User: Which surface of the target does this binder cover? The target is a LuxR-family transcriptional regulator from Kutzneria sp., annotated as a maltose regulon positive regulatory protein, and the binder is a 65-residue minibinder.

Target: MLDVGAARTAPCHDPAKPSVPRTPLEELSEREDEIARLVARGLTNRQVATHLGISPHTVNFHLRRIFRKLSITTRVRLGHLIAQVDSEHGTPVSR

Starting binder: SNYSPYEIYRMLVRGLERDEERAVIRIFREHPRQVRSALRYLRRRGLGDAEEIEILMEMFEDVMA

Backbone model:
Amino acid sequence: MLDVGAARTAPCHDPAKPSVPRTPLEELSEREDEIARLVARGLTNRQVATHLGISPHTVNFHLRRIFRKLSITTRVRLGHLIAQVDSEHGTPVSR
Amino acid sequence: SNYSPYEIYRMLVRGLERDEERAVIRIFREHPRQVRSALRYLRRRGLGDAEEIEILMEMFEDVMA
Repeated sequence: MLDVGAARTAPCHDPAKPSVPRTPLEELSEREDEIARLVARGLTNRQVATHLGISPHTVNFHLRRIFRKLSITTRVRLGHLIAQVDSEHGTPVSR
Repeated sequence: SNYSPYEIYRMLVRGLERDEERAVIRIFREHPRQVRSALRYLRRRGLGDAEEIEILMEMFEDVMA
């Protein structure tokens, strides 16, 4: 907590500090971020494809690259990662 | 004109990376024998990313069916 003064050093408790030096999501393209967030909401590849007007094969291609860039292997972990990042920033990403 | 198998693979991957699915489908339709041959060759030789090649092969078969 920097905005408090005082004295102290002091205060015995720091408020939670933002600690977001860099997010894994910064490496995603705009399209990859869009796909990742739809998948994190529980959409299947086919539902994502329909939403974006592309084939499920193209969705799968992007998901493979998303997983590689984020060093994850499952859709469940993708959902957890996105929720964690949004929580740390306090601002959910809109569509 | 003829492209090497790896050149074809790079064009397809680059098209998907850029979200240019229409360009990828155009390559499938304009060079179907070269695409099929290139992807089968790369798969057989273990060249390129194996999952990307399988995705491209599935997409090619769906487009060309």

Expert: It covers a helical stretch of the target running from His57 to Arg68, with Phe61 in the middle and Arg64 and Arg65 nearby. It also reaches the adjoining loop, at Ile54 and Ser55, and Arg31 on another helix. The structures here are models, so every effect on binding is computed rather than measured.

User: The first trial is E52I+I55V+E58D, in the binder's fourth helix. Glu52 lies against the target's Phe61 and pairs with Arg65, Ile55 rests on His57 and Asn60, and Glu58 grazes His57. What happens?

Expert: The variant ranks far worse and has no reliable pose. Losing the charge at 52 may matter, but the three replacements cannot be separated.

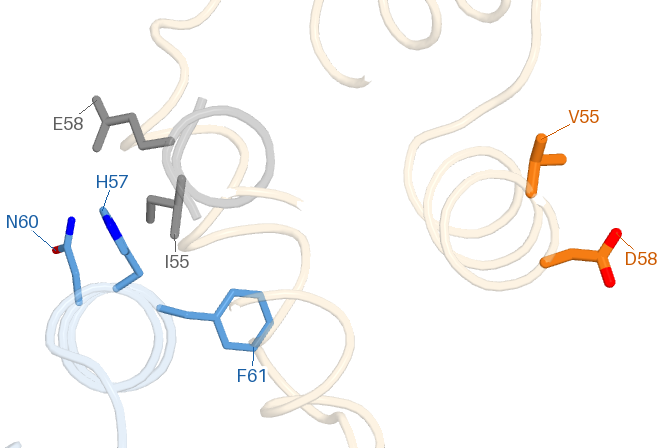
I55V and E58D overlaid on the earlier pose near His57, Asn60 and Phe61, with old side chains gray, new ones orange and target residues blue. Each close-up shows one of several predicted models, with close polar atoms joined by dashes; only those that persist from model to model count as bonds in the text.

User: What about I55L alone, at that contact with the target's His57 and Asn60?

Expert: It underperforms in silico, and its placement is uncertain. Leucine branches farther from the backbone than isoleucine, which may fit this spot less well.

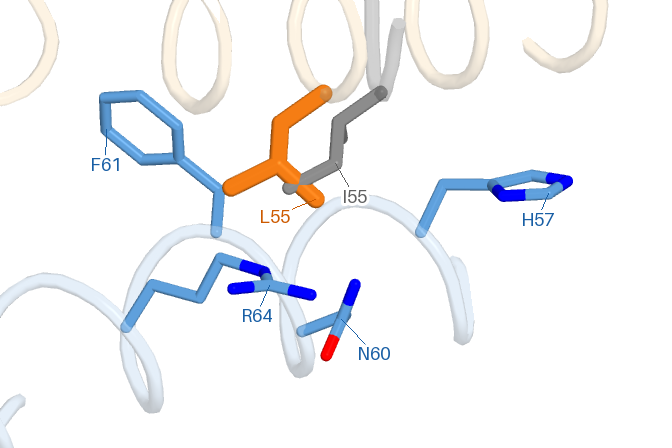
I55L beside the target's His57, Asn60, Phe61 and Arg64.

User: Glu17, in the binder's first helix, touches the target's Phe61 and forms a salt bridge with Arg65. How does E17L fare?

Expert: It is a poorer predicted binder, with no dependable pose. Leucine could cover an aromatic ring, but it cannot pair with arginine.

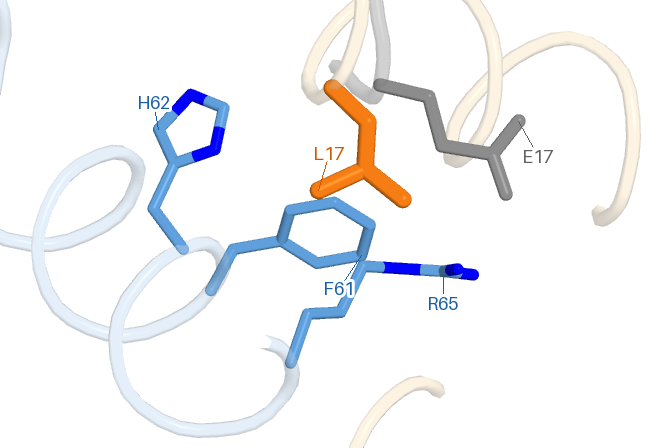
E17L overlaid on the earlier pose near Phe61, His62 and Arg65.

User: And D62N? The binder's Asp62, in the fourth helix, hydrogen-bonds to the target's His57.

Expert: Predicted affinity falls, and the model cannot place the binder with confidence. Asparagine is similar in size, so the histidine probably prefers a charged acceptor.

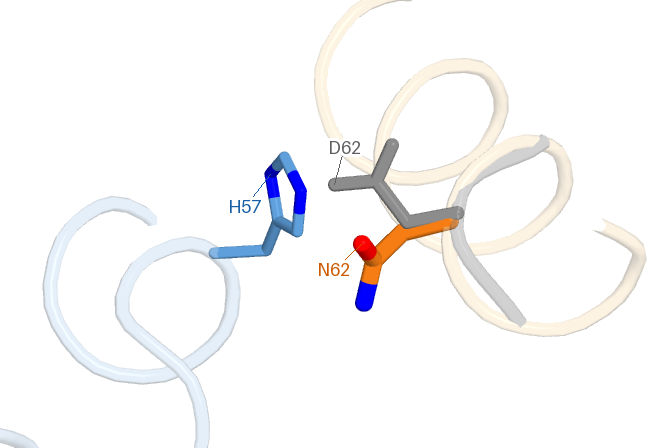
D62N overlaid on the earlier pose beside His57.

User: The binder's loop residue Asp49 forms salt bridges with the target's Arg64 and Arg68. What does D49E do?

Expert: The modelled interface improves, and this becomes the running best. Glu49 gives up Arg64 but lies along Arg68 while keeping that salt bridge. The extra methylene plausibly adds packing without sacrificing charge.

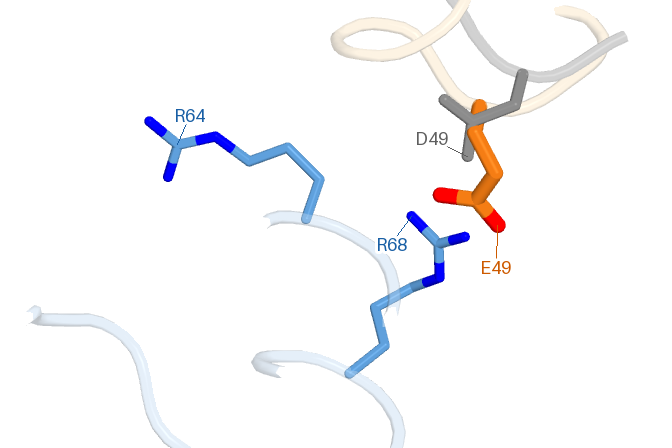
D49E with the target's Arg64 and Arg68.

User: Next is E21W, in the binder's second helix. Glu21 now sits against the target's Ser55 and Thr58, hydrogen-bonding to both, including the Ser55 backbone.

Expert: That ranks far worse than the running best and yields no trustworthy pose. A bulky indole probably cannot fit there, and it lacks the carboxylate's acceptor oxygens.

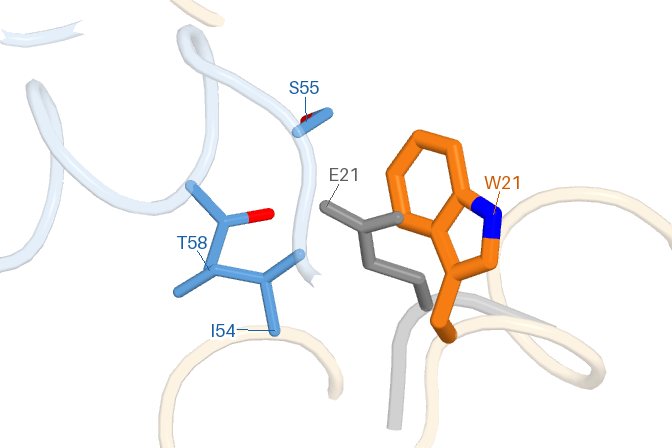
E21W overlaid on the earlier pose near Ile54, Ser55 and Thr58.

User: How about E21S+E49R+E51D? Glu21 holds the target's Ser55 and Thr58, Glu49 pairs with Arg68, and Glu51, in the fourth helix, touches Arg64.

Expert: Predicted affinity drops sharply, leaving the pose unresolved. Arg49 would bring a positive charge up to the target's arginines, and Ser21 may not reach the old partners. Either could contribute.

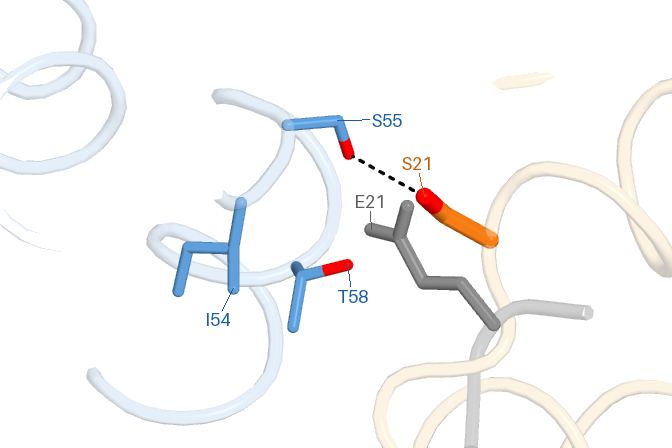
E21S near the target's Ile54, Ser55 and Thr58.

User: What of E17Q, where the binder's glutamate meets the target's Phe61 and Arg65?

Expert: It ranks worse. Gln17 still touches both residues, but the salt bridge is gone, which suggests that shape alone is insufficient.

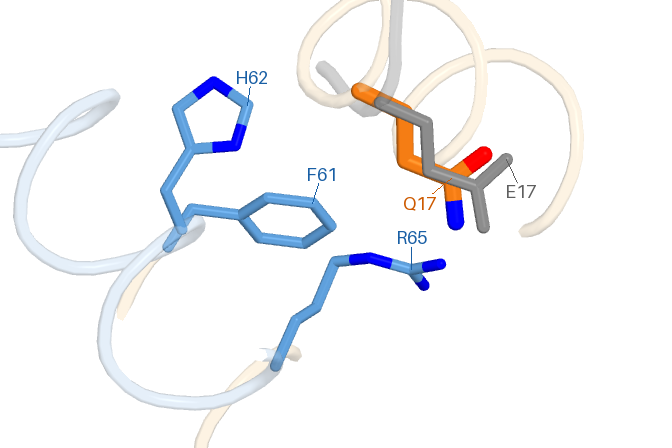
E17Q with the target's Phe61, His62 and Arg65.

User: And E17D, at the same contact with Phe61 and Arg65?

Expert: This underperforms badly in silico, with no settled pose. Aspartate keeps the charge but is shorter. Taken with leucine and glutamine, it implies that the position needs both charge and reach.

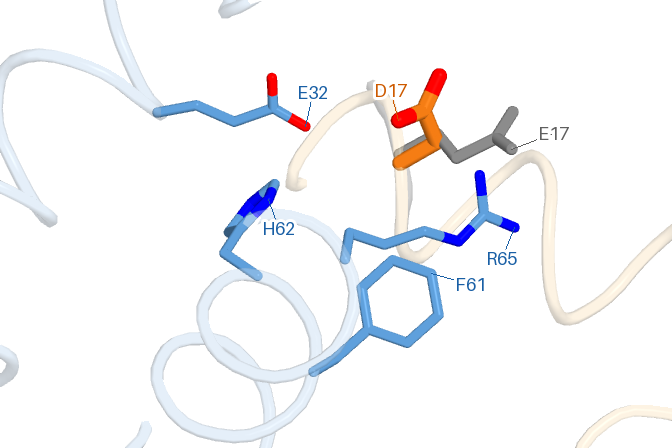
E17D overlaid on the earlier pose near Glu32, Phe61, His62 and Arg65.

User: Consider D19G+E49I+E52Q. The binder's loop residue Asp19 pairs with the target's Arg31 and hydrogen-bonds to His62. Glu49 pairs with Arg68, while Glu52 touches Phe61 and now bridges Arg65 and Arg68.

Expert: The result is a much poorer predicted binder that the model cannot place reliably. Each replacement removes an acid facing arginine, a likely cost, though their individual shares are unknown.

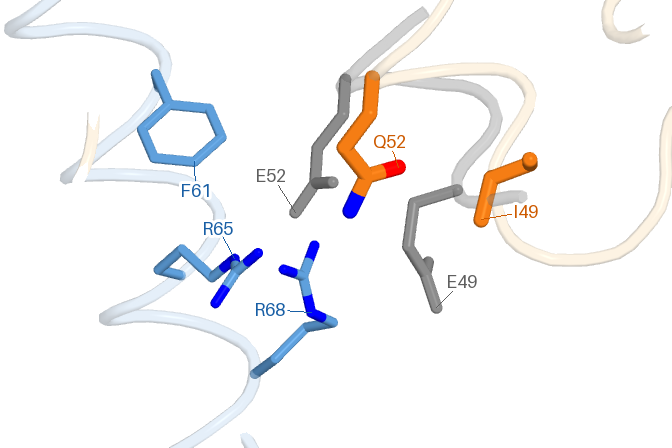
E52Q and E49I overlaid on the earlier pose near Phe61, Arg65 and Arg68.

User: What does D62N do now that the binder carries Glu49? Asp62 still hydrogen-bonds to the target's His57.

Expert: Here it ranks far worse, again without a credible pose. That strengthens the case for a carboxylate beside this histidine.

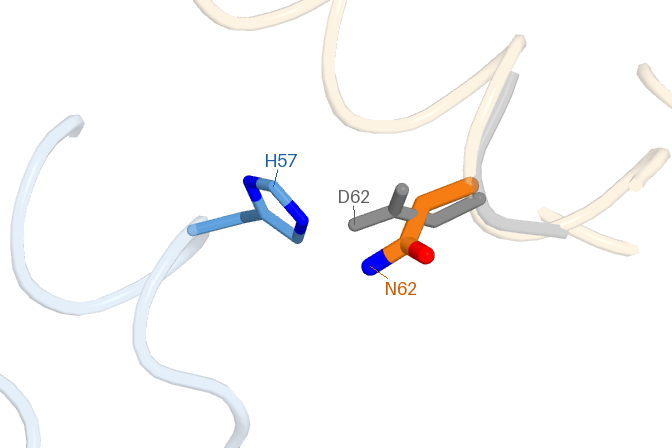
D62N overlaid on the earlier pose next to the target's His57.

User: Then comes E21A+E58S+M59Y. Glu21 hydrogen-bonds to the target's Ser55 and Thr58, Glu58 skims His57, and Met59, also in the fourth helix, rests on His57.

Expert: Predicted affinity falls steeply, and no clear pose emerges. Alanine cannot make the side-chain hydrogen bonds at 21, which is a possible cause, but this trial does not isolate it.

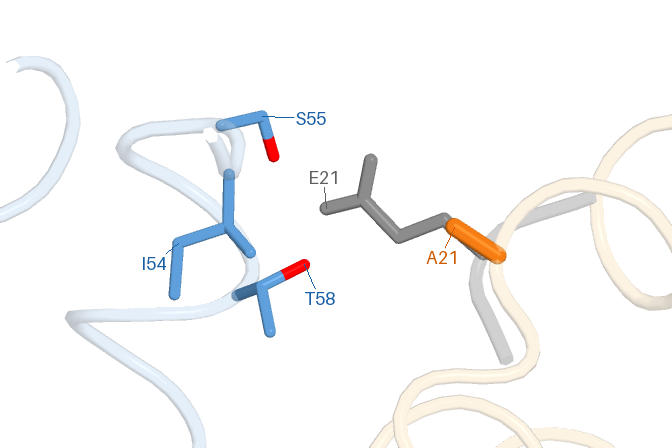
E21A overlaid on the earlier pose near Ile54, Ser55 and Thr58.

User: What about E21D alone, at those hydrogen bonds to the target's Ser55 and Thr58?

Expert: It outperforms the running best in silico and takes its place. Asp21 bonds to Thr58 and the Ser55 backbone, though no longer to the serine side chain. Elsewhere, the binder's Leu16 backbone gains a hydrogen bond to the target's His62, and Glu51 pairs with Arg68. The shorter acid may let the binder seat more comfortably.

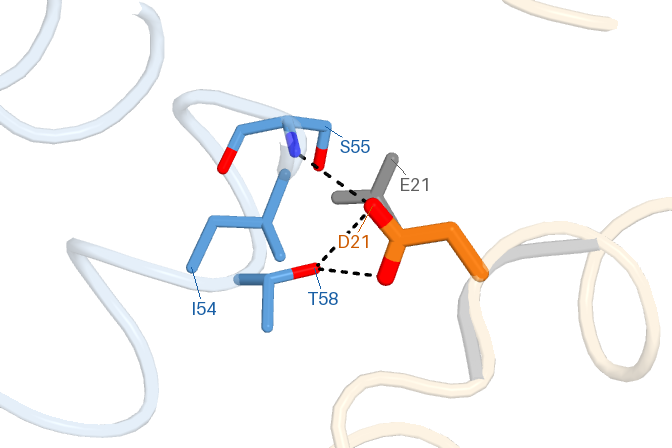
E21D near Ile54, Ser55 and Thr58, with the old binder laid onto the new pose.

User: How does Y3E+E20F+E52F fare? The binder's loop residues Tyr3 and Glu20 make no lasting target contact, while Glu52 meets Phe61, Arg65 and Arg68.

Expert: It ranks far worse, with its position on the target in doubt. Phe52 cannot form salt bridges, making it the natural suspect, although the loop replacements may also matter.

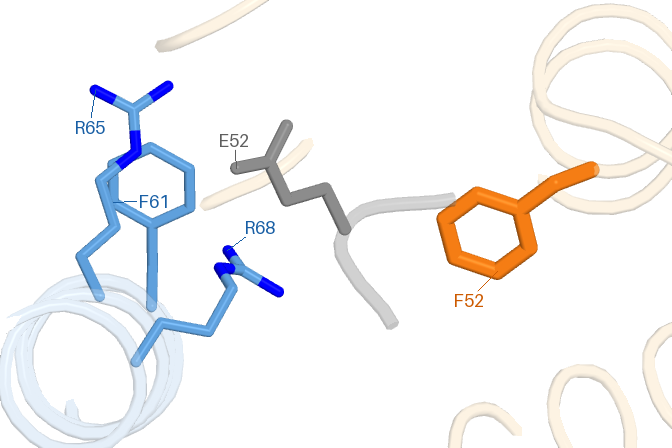
E52F overlaid on the earlier pose near Phe61, Arg65 and Arg68.

User: Next is I55V+E58S+M59Y. The binder's Ile55 now touches the target's His57, Asn60 and Phe61, Glu58 brushes His57, and Met59 lies against it.

Expert: This is a better predicted binder, and all three replacements join the running best. Val55 keeps only Phe61, Ser58 hardly reaches His57, and Tyr59 covers both His57 and the target's Ser55. The binder's Asp21 also settles against that serine, while Glu51 loses its salt bridge to Arg68. The broader ring may help, but this trial credits only the combination. Each replacement appeared earlier in a losing set, so such sets say little about individual members.

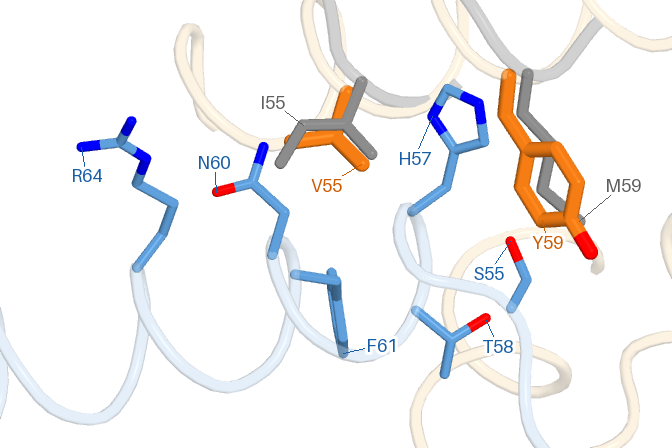
I55V and M59Y near the target's Ser55, His57, Asn60 and Phe61.

User: And Y9F? Tyr9, in the binder's first helix, has no persistent contact with the target.

Expert: The ranking is essentially unchanged, so Tyr9 stays. Phe9 makes no lasting contact either, and the hydroxyl appears unimportant to the interface.

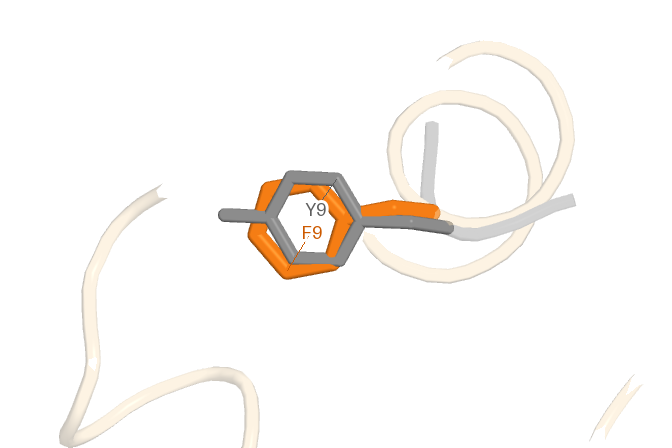
Y9F, with no target residue close enough to be drawn.

User: What does E52Q do by itself? The binder's Glu52 still touches the target's Phe61 and pairs with Arg65 and Arg68.

Expert: The modelled interface deteriorates greatly. Gln52 keeps Phe61 but loses the salt bridges, the pose shifts, and Asp21 no longer lies against the target's Ser55. The charge seems to help hold the whole binder in position.

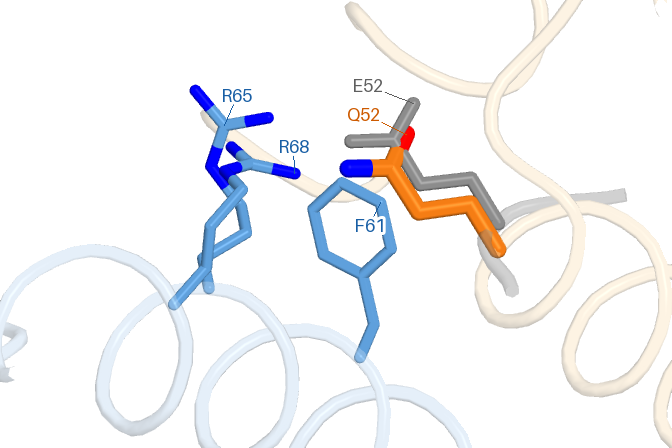
E52Q with the target's Phe61, Arg65 and Arg68.

User: And the reversion Y59M, where the binder's tyrosine covers the target's Ser55 and His57?

Expert: Predicted affinity falls a long way. Met59 touches only His57, and Asp21 also loses its packing against Ser55. This isolates Tyr59 as important in this design, probably because its ring spans both target residues.

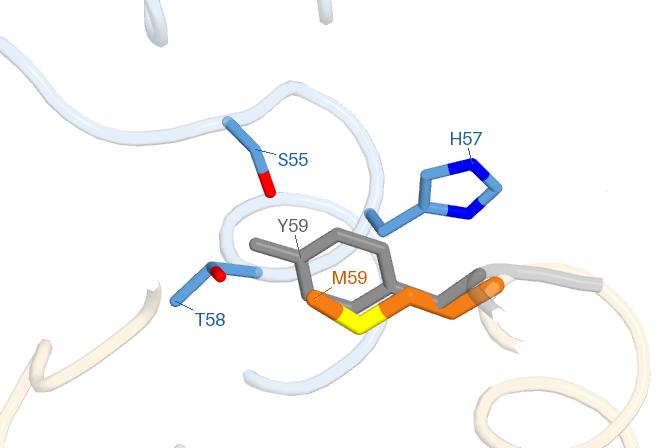
Y59M near the target's Ser55, His57 and Thr58.

User: What about I8L+E51D+E52D? Ile8, in the binder's first helix, has no regular target contact. Glu51 only grazes Arg64 and Arg68, and Glu52 meets Phe61, Arg65 and Arg68.

Expert: It ranks about level, and the running best stands. Leu8 stays out of contact. Asp52 keeps Phe61 and Arg65 but loses Arg68, while Asp51 lies against Arg64 and pairs with both Arg64 and Arg68. The gain may offset the loss.

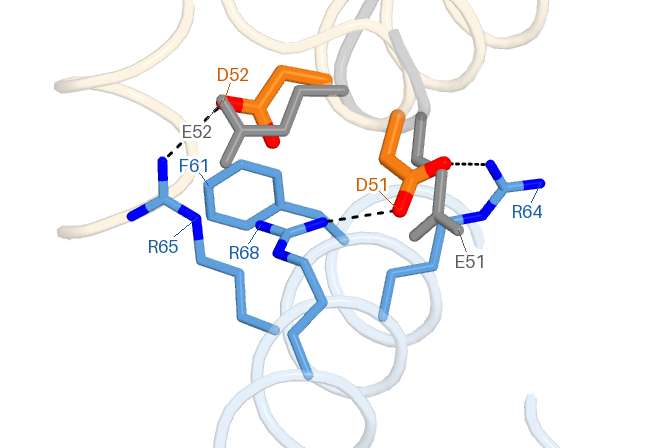
E52D and E51D with the target's Phe61, Arg64, Arg65 and Arg68.

User: Which design comes out best overall?

Expert: The one carrying E21D+D49E+I55V+E58S+M59Y. It ranks far better than the start, and its interface is predicted with confidence.

Final binder: SNYSPYEIYRMLVRGLERDEDRAVIRIFREHPRQVRSALRYLRRRGLGEAEEIEVLMSYFEDVMA

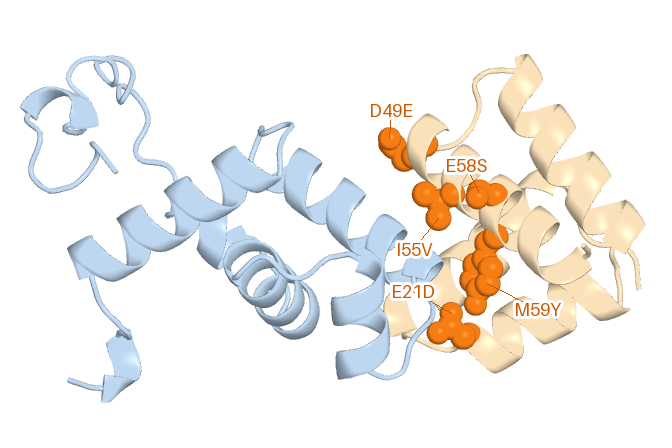
The whole final complex, with the target pale blue, the binder pale orange and side chains that differ from the start as orange spheres.

User: So what does this target want from a binder?

Expert: The predictions favor acids around a patch of nonpolar packing. The target's Phe61 is covered by the binder's Val13, Leu16 and Val55, along with the side chains of Glu17 and Glu52. Arg65 favors a full-length glutamate at binder position 17 and an acid at 52, where aspartate is tolerated in a variant that also has Asp51. Arg68 pairs with Glu52 and with position 49, where glutamate outranks aspartate. Asp19 meets Arg31 and His62, though it is never tested alone.

At the other end, the models favor a short acid at binder position 21 for the target's Thr58 and Ser55 backbone, tyrosine at 59 across Ser55 and His57, and aspartate at 62 for His57. They argue against neutralizing 17, 52 or 62, shortening 17, placing tryptophan at 21 or leucine at 55, and returning 59 to methionine.